Changing a minibinder against a DUF4440 domain-containing protein

The target is a DUF4440 domain-containing protein from Cladophialophora.

Target sequence: MSSTQGRPAQLSKQCQYMLVNSERADSGANADTSSQEIADLLQSYRNALVNSSASDVIKLYAPDALLMAQGFPIVGSAEDILSWYENCFKVITLDVVFEIKEIVVVSDEYAFATTTSAGTQKDNASGKVTNEGNHELFVLHKVDGSWKIGRYCFSTTKS

Starting binder: MRLSDFERALEEILEEYDDDDAIEEMAEARKEYVEENDDDDDETYREAIKAMLIALYRRRLRRRR

The predicted pose of the binder on its target:
């Protein structure tokens, strides 16, 4: 009956060791948390797109964000970015998934993420469905403690 | 150039119509454009949708001034 003296005490010390190392590696623990928060942000972006919700999309953008859609002039200001998505959702309906290729947390304040998206675009007027795909770059920074999209650029994978 | 003709038609619609009426007229013009370019429907639709979205954004820039 040696189960009580060896293993519970060793597990307790290992838990305290990890807590101390976690505190000393706060930047590392913050990076793991930041990576998860950014992954959640990217999922929210996908959900807003497929729900055709420009208001949900704009909540994910920083106030100083720039959108760089392929073939468009750079779109700045929150009002112009909101309008860009409102127009998109009037014309098309998206059904896409994003594959996260990487999330790199550079600091407590800045990160970037690379994704590939694939799915469909429906022309709302005709019902015609086309296959769509893009590579995306997100540059992210914190606003009031929350990660936001600061720069977003994408280009088609279709020839 | 067929695409440039379509782009010109979109700008003319945006001069005449506002809001949802403009969207509807541009969708009709897009239908005509796609029907006349019966080659690869997917690429033609992508091209036409992009042209429409660009035209809408350019109008917004003009309205700010």
């Amino acid at each position: 009956m040696s189960s009580t003296q060896g293993r519970p005490a060793q597990l307790s010390k290992q838990c305290q060791y990890m807590l101390v190392n976690s505190e000393r590696a706060d930047s590392g623990a913050n990076a793991d948390t930041s990576s998860q928060e950014i992954a959640d942000l990217l999922q929210s972006y996908r959900n807003a797109l497929v729900n055709s919700s420009a208001s949900d999309v704009i909540k994910l953008y920083a106030p100083d964000a720039l959108l760089m859609a392929q073939g468009f002039p750079i779109v700045g200001s929150a009002e112009d970015i909101l309008s860009w998505y409102e127009n998109c959702f009037k014309v098309i309906t998206l059904d896409v998934v994003f594959e996260i290729k990487e999330i790199v947390v550079v600091s407590d304040e800045y990160a970037f993420a690379t994704t590939t998206s694939a799915g469909t675009q429906k022309d709302n007027a005709s019902g015609k469905v086309t296959n769509e795909g893009n590579h995306e770059l997100f540059v992210l920074h914190k606003v009031d403690g929350s990660w936001k999209i600061g720069r977003y650029c994408f280009s088609t994978t279709k020839s | 150039m067929r695409l440039s003709d379509f782009e010109r038609a979109l700008e003319e619609i945006l001069e005449e119509y506002d809001d949802d009426d403009a969207i509807e007229e541009m969708a009709e013009a897009r239908k005509e454009y796609v029907e006349e370019n019966d080659d690869d429907d997917d690429e033609t639709y992508r091209e036409a949708i992009k042209a429409m979205l660009i035209a809408l954004y350019r109008r917004r820039l003009r309205r700010r001034r």

All structures and binding effects described here are computed predictions, not measurements.

1. R63K ranks about the same as the starting design, which remains the running best. Neither arginine nor lysine holds a steady target contact from this position in the binder's helix 3, and the swap preserves the charge.

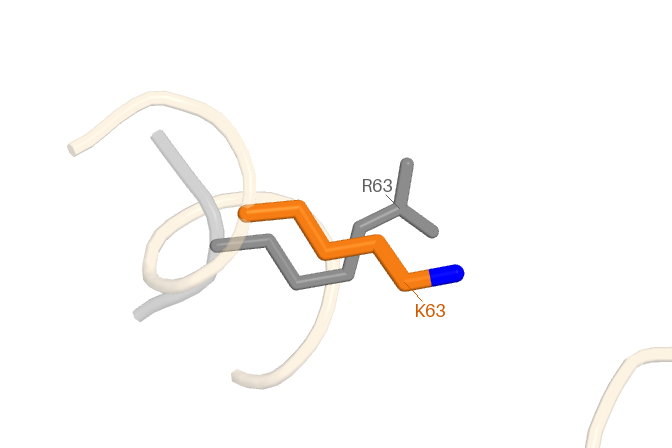
R63K, with no target residue near enough to draw; close-ups show old side chains in gray, new ones in orange and target residues in blue. Here and below, any dashes link polar atoms that lie close in one sampled model; some don't hold up in repeat predictions, and the text doesn't count them.

2. I23V+Y45F+Y57F+R60Q ranks lower. In binder helix 3, neutral Gln60 keeps the contact with target Ser83 but loses arginine's salt bridges to Glu79 and Asp80, a plausible cost. Phe57 trades target Pro73 for Trp84, while Phe45 adds Asp123 and Thr130. Binder Val23, in helix 2, rests against target Lys90.

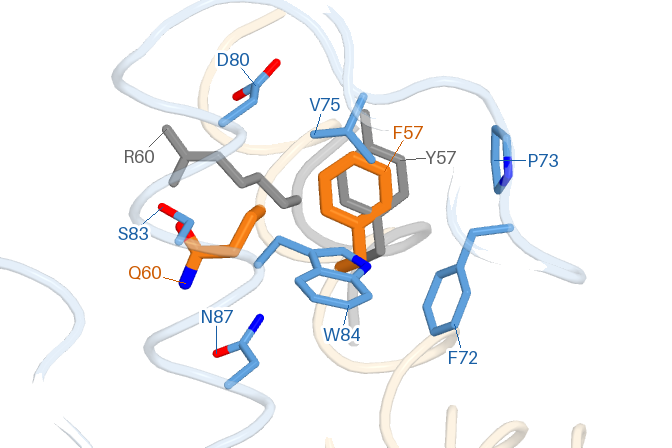
Y57F and R60Q near target Phe72, Pro73, Val75, Asp80, Ser83 and Trp84.

3. Y45W+R46E+L53K+R60K is disfavored by the calculation. Reversing the charge at binder position 46 in helix 3 exchanges a salt bridge to target Glu132 and a hydrogen bond to the Asn131 backbone for a salt bridge to Lys158. Binder Lys53 brings charge against nonpolar target Phe72, Cys88 and Val91, and Lys60 has no steady contact. Trp45's additional contacts with target Asp123 and Ser126 apparently do not compensate.

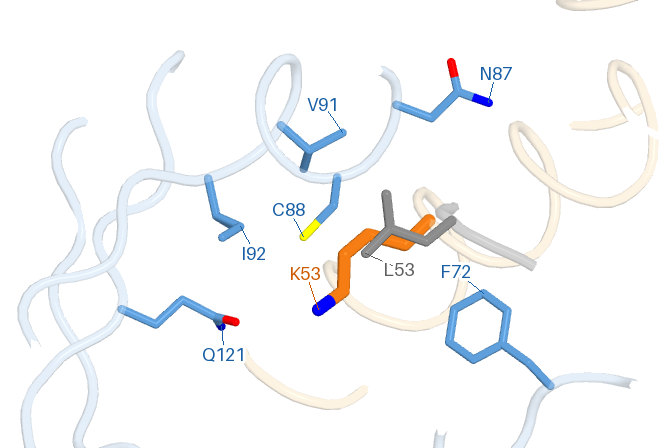
L53K beside target Phe72, Asn87, Cys88 and Val91.

4. I23L+R46A+R60P+R64Y ranks far worse, with no reliable binding pose. It removes three binder arginines that formed salt bridges with target Glu132, Glu79 and Asp80, and puts a proline in helix 3. Either could be damaging, but the changes are not tested separately.

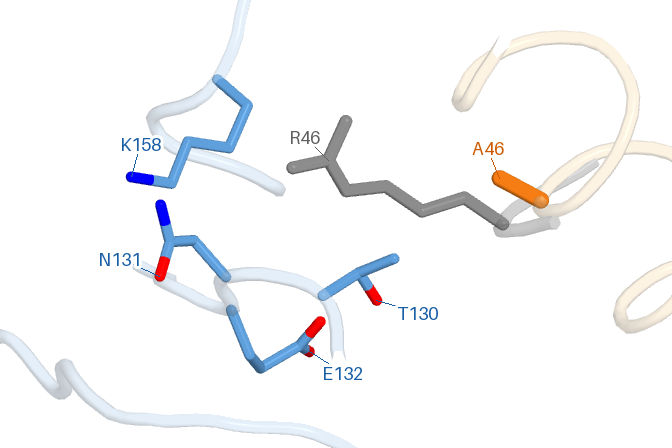
R46A with target Thr130, Asn131, Glu132 and Lys158.

5. L53V is expected to reduce affinity. From helix 3, the binder's leucine reaches target Phe72, Asn87, Cys88 and Val91. Valine keeps Phe72 and Cys88 and picks up Trp84, but loses the other two. The shorter side chain probably fills this largely hydrophobic patch less well.

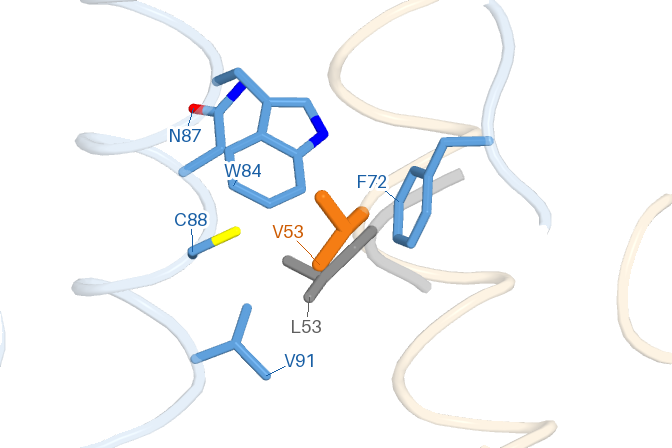
L53V among target Phe72, Trp84, Asn87, Cys88 and Val91.

6. K50Q ranks higher and becomes the running best. The binder's lysine, in helix 3, only grazes the target loop from Gln70 to Phe72, whereas glutamine hydrogen-bonds to the Gln70 backbone. A neutral amide suits an exposed backbone group, and this bond likely explains the gain.

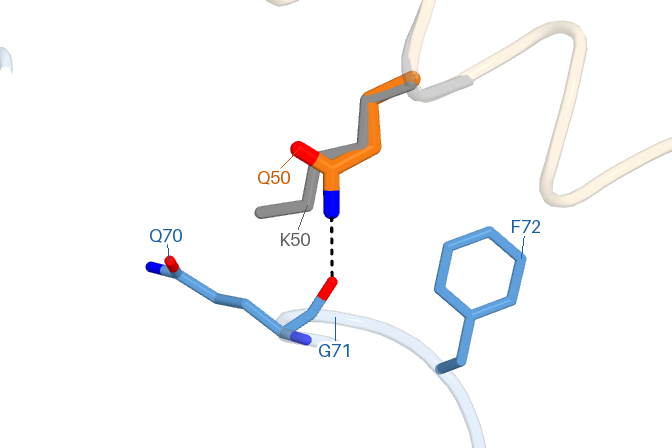
K50Q beside target Gln70, Gly71 and Phe72.

7. I23R is disfavored by the calculation. The binder's isoleucine in helix 2 only brushes target Lys90 and Val91. Arginine lies against Lys90, bringing two positive charges together, so repulsion is the likely cost.

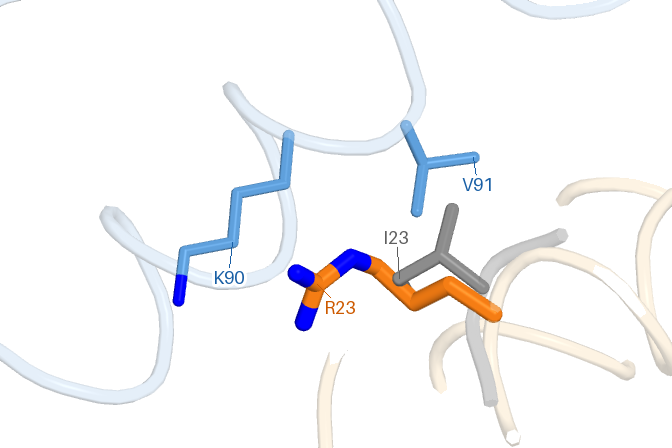
I23R next to target Lys90 and Val91.

8. Y57R ranks much lower. In the running best, this helix 3 tyrosine covers target Phe72, Pro73, Val75 and Trp84. Arginine keeps only Phe72 and Val75, and binder Gln50 loses its hydrogen bond as well. A flexible, charged side chain seems a poor substitute for a ring on this nonpolar surface.

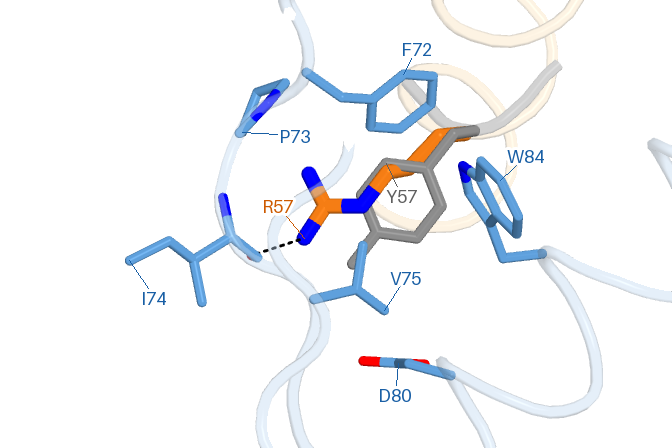
Y57R with target Phe72, Pro73, Val75 and Trp84.

9. A27D+D40E+Y45R+R60K ranks worse. Binder Arg45 in helix 3 places a positive charge beside target Lys128, where tyrosine had packed, and Lys60 lacks arginine's salt bridge to target Asp80. Both may contribute. Binder Asp27 in helix 2 settles against target Ala125, while loop position 40 still only skims Lys128.

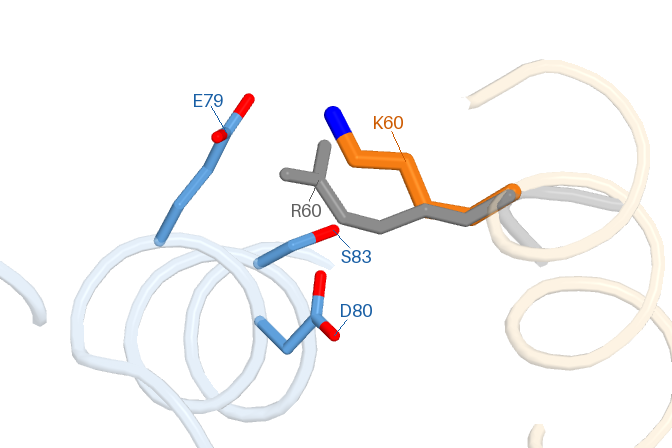
R60K near target Glu79, Asp80 and Ser83.

10. R46F+I49V+M52P+L53P is strongly disfavored, and no dependable pose emerges. Adjacent prolines probably disrupt binder helix 3 just where it meets target Phe72, Cys88 and Val91. The variant also gives up Arg46's polar links and shortens Ile49, which had rested on target Ile92 and Asp123.

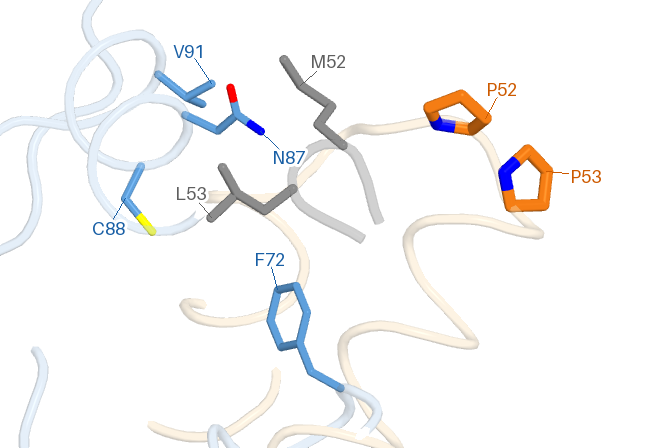
L53P and M52P, overlaid on the earlier design's pose, with target Phe72, Asn87, Cys88 and Val91.

11. R60H is expected to enhance affinity and joins Gln50 in the running best. The binder's arginine had a salt bridge to target Asp80 and touched Ser83. Histidine hydrogen-bonds to both and also touches Glu79, suggesting that a compact polar ring fits this target helix better. Elsewhere, binder Tyr45 gains hydrogen bonds to target Asp123 and Ser126, and Leu53 loses contact with Phe72, so the effect may not be purely local.

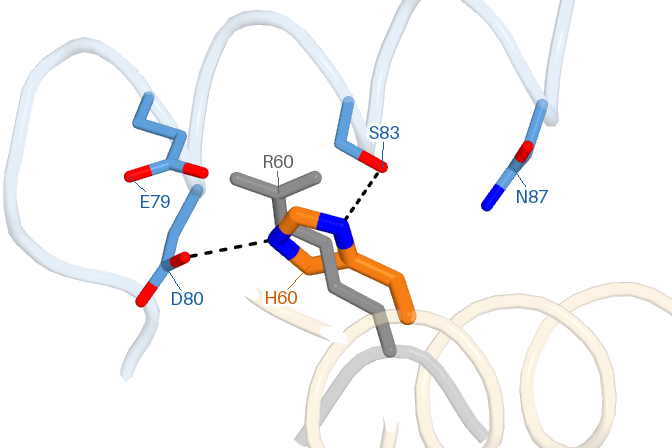
R60H with target Glu79, Asp80, Ser83 and Asn87.

12. D41S+M52V+I54V+L56M is favored by the calculation, and all four changes enter the running best. In binder helix 3, Met56 extends leucine's contact with target Asn87 to Val91, while the smaller Val52 and Val54 retain Val91 and Phe72, respectively. Loop residue Ser41 has no steady contact, but neighboring Asp40 gains a backbone hydrogen bond to target Lys128. Binder Tyr57 gains contact with target Pro73, and Tyr45 loses its recent hydrogen bonds. No single change can be credited.

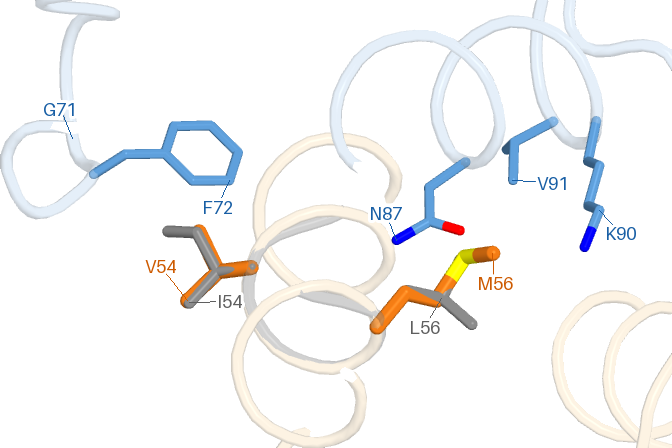
L56M and I54V near target Phe72, Asn87, Lys90 and Val91.

13. R30W+R46E+V54S+Y57L ranks far lower and cannot be placed on the target with confidence. The replaced arginines, in binder helices 2 and 3, had paired with target Asp123 and Glu132. Ser54 and Leu57 also offer less nonpolar surface to the target's Phe72 region. These losses may add up.

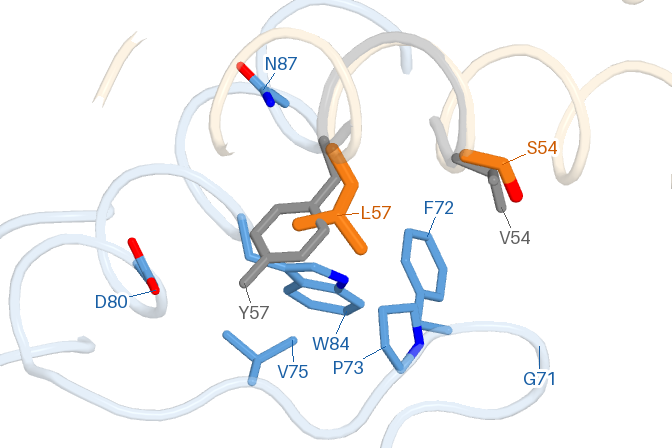
Y57L and V54S, overlaid on the earlier design's pose, with target Phe72, Pro73, Val75 and Trp84.

14. R30L+E43P+Q50E+Y57W ranks far worse, again without a trustworthy pose. Binder Leu30 cannot form a salt bridge with target Asp123, and Glu50 lacks the amide that bonded to the Gln70 backbone. Pro43 may disturb helix 3 near target Ser159, and Trp57 may be too bulky for tyrosine's site. Which matters most is unresolved.

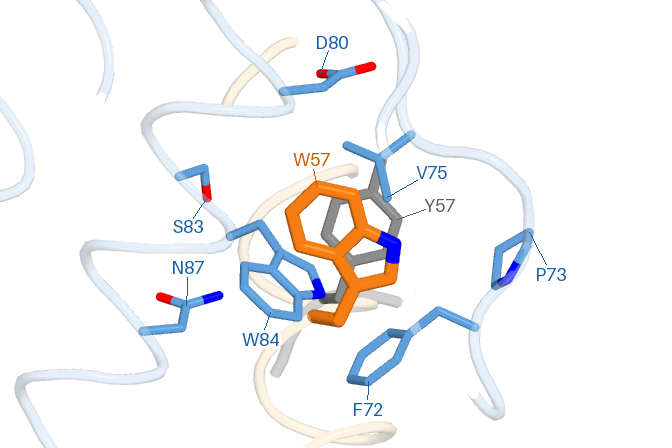
Y57W, overlaid on the earlier design's pose, with target Phe72, Pro73, Val75, Asp80 and Trp84.

15. D18E is strongly disfavored by the calculation, leaving the pose uncertain. The aspartate sits in a binder loop with no steady target contact, so the contacts do not explain this result. An effect on the binder's own fold is possible.

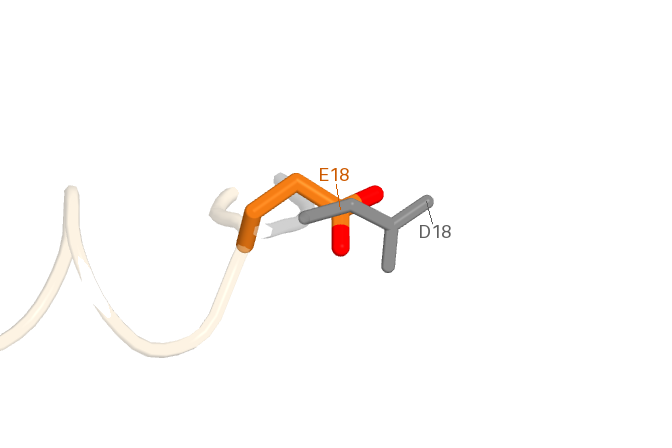
D18E, overlaid on the earlier design's pose, with no target residue near enough to draw.

16. D5E+A29V+Q50I+H60R ranks much lower. Binder Ile50 cannot hydrogen-bond to the target's Gln70 backbone and only grazes Phe72. Arg60 forms salt bridges with target Glu79 and Asp80, but the pose shifts, and binder Asp40 and Arg46 lose their links to target Lys128, Asn131 and Glu132. Binder positions 5 and 29, in helices 1 and 2, stay clear of the target. Losing both Gln50 and His60, each favored alone, is the likeliest cause.

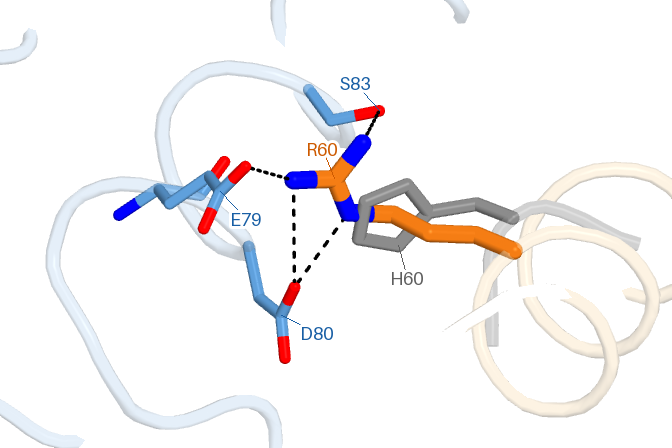
H60R with target Glu79, Asp80 and Ser83.

17. R63K ranks level with the running best and is not kept. As in trial 1, neither side chain engages the target steadily from this part of binder helix 3.

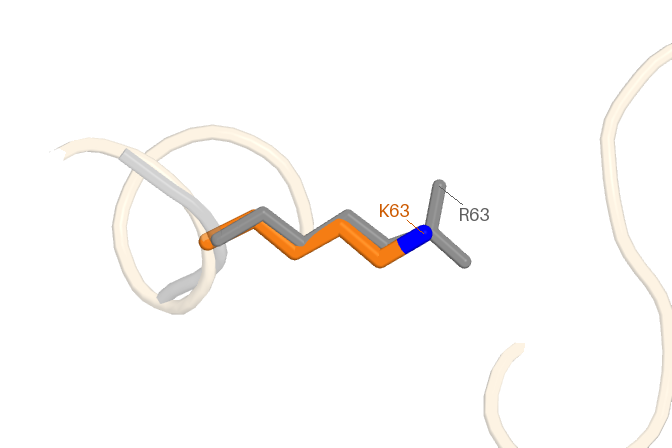
R63K, with no target residue near enough to draw.

The overall best is the design from trial 12, carrying D41S+K50Q+M52V+I54V+L56M+R60H. It ranks far higher than the start and has a confidently predicted interface.

Final binder: MRLSDFERALEEILEEYDDDDAIEEMAEARKEYVEENDDDSDETYREAIQAVLVAMYRRHLRRRR

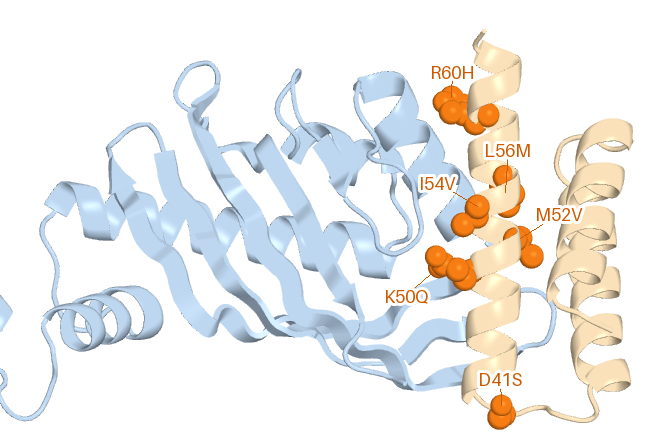
The final complex, with the target in pale blue, the binder in pale orange and side chains that differ from the start as orange spheres.

For this target, the predictions favor a binder whose helix 3 presents a hydrophobic center with polar contacts around it. Leucine at binder position 53 is preferred to valine against target Cys88 and Val91, and tyrosine at 57 to arginine over Phe72, Pro73, Val75 and Trp84. Binder Ile49, Val52, Val54 and Met56 complete that center, though none is tested alone.

Around it, single changes support glutamine at binder position 50, bonding to the target's Gln70 backbone, and histidine at 60, bonding to Asp80 and Ser83. The best design also keeps salt bridges from binder Arg30, Asp42, Arg46 and Arg64 to target Asp123, Lys128, Glu132 and Asp80, respectively, with binder Tyr45 resting on Lys128.

The calculations argue against positive charge facing target Lys90 and against replacing binder Asp18 with glutamate. Less directly, since these come only in combinations, they disfavor positive charge beside target Lys128, prolines in binder helix 3 and the loss of binder Arg30 or Arg46.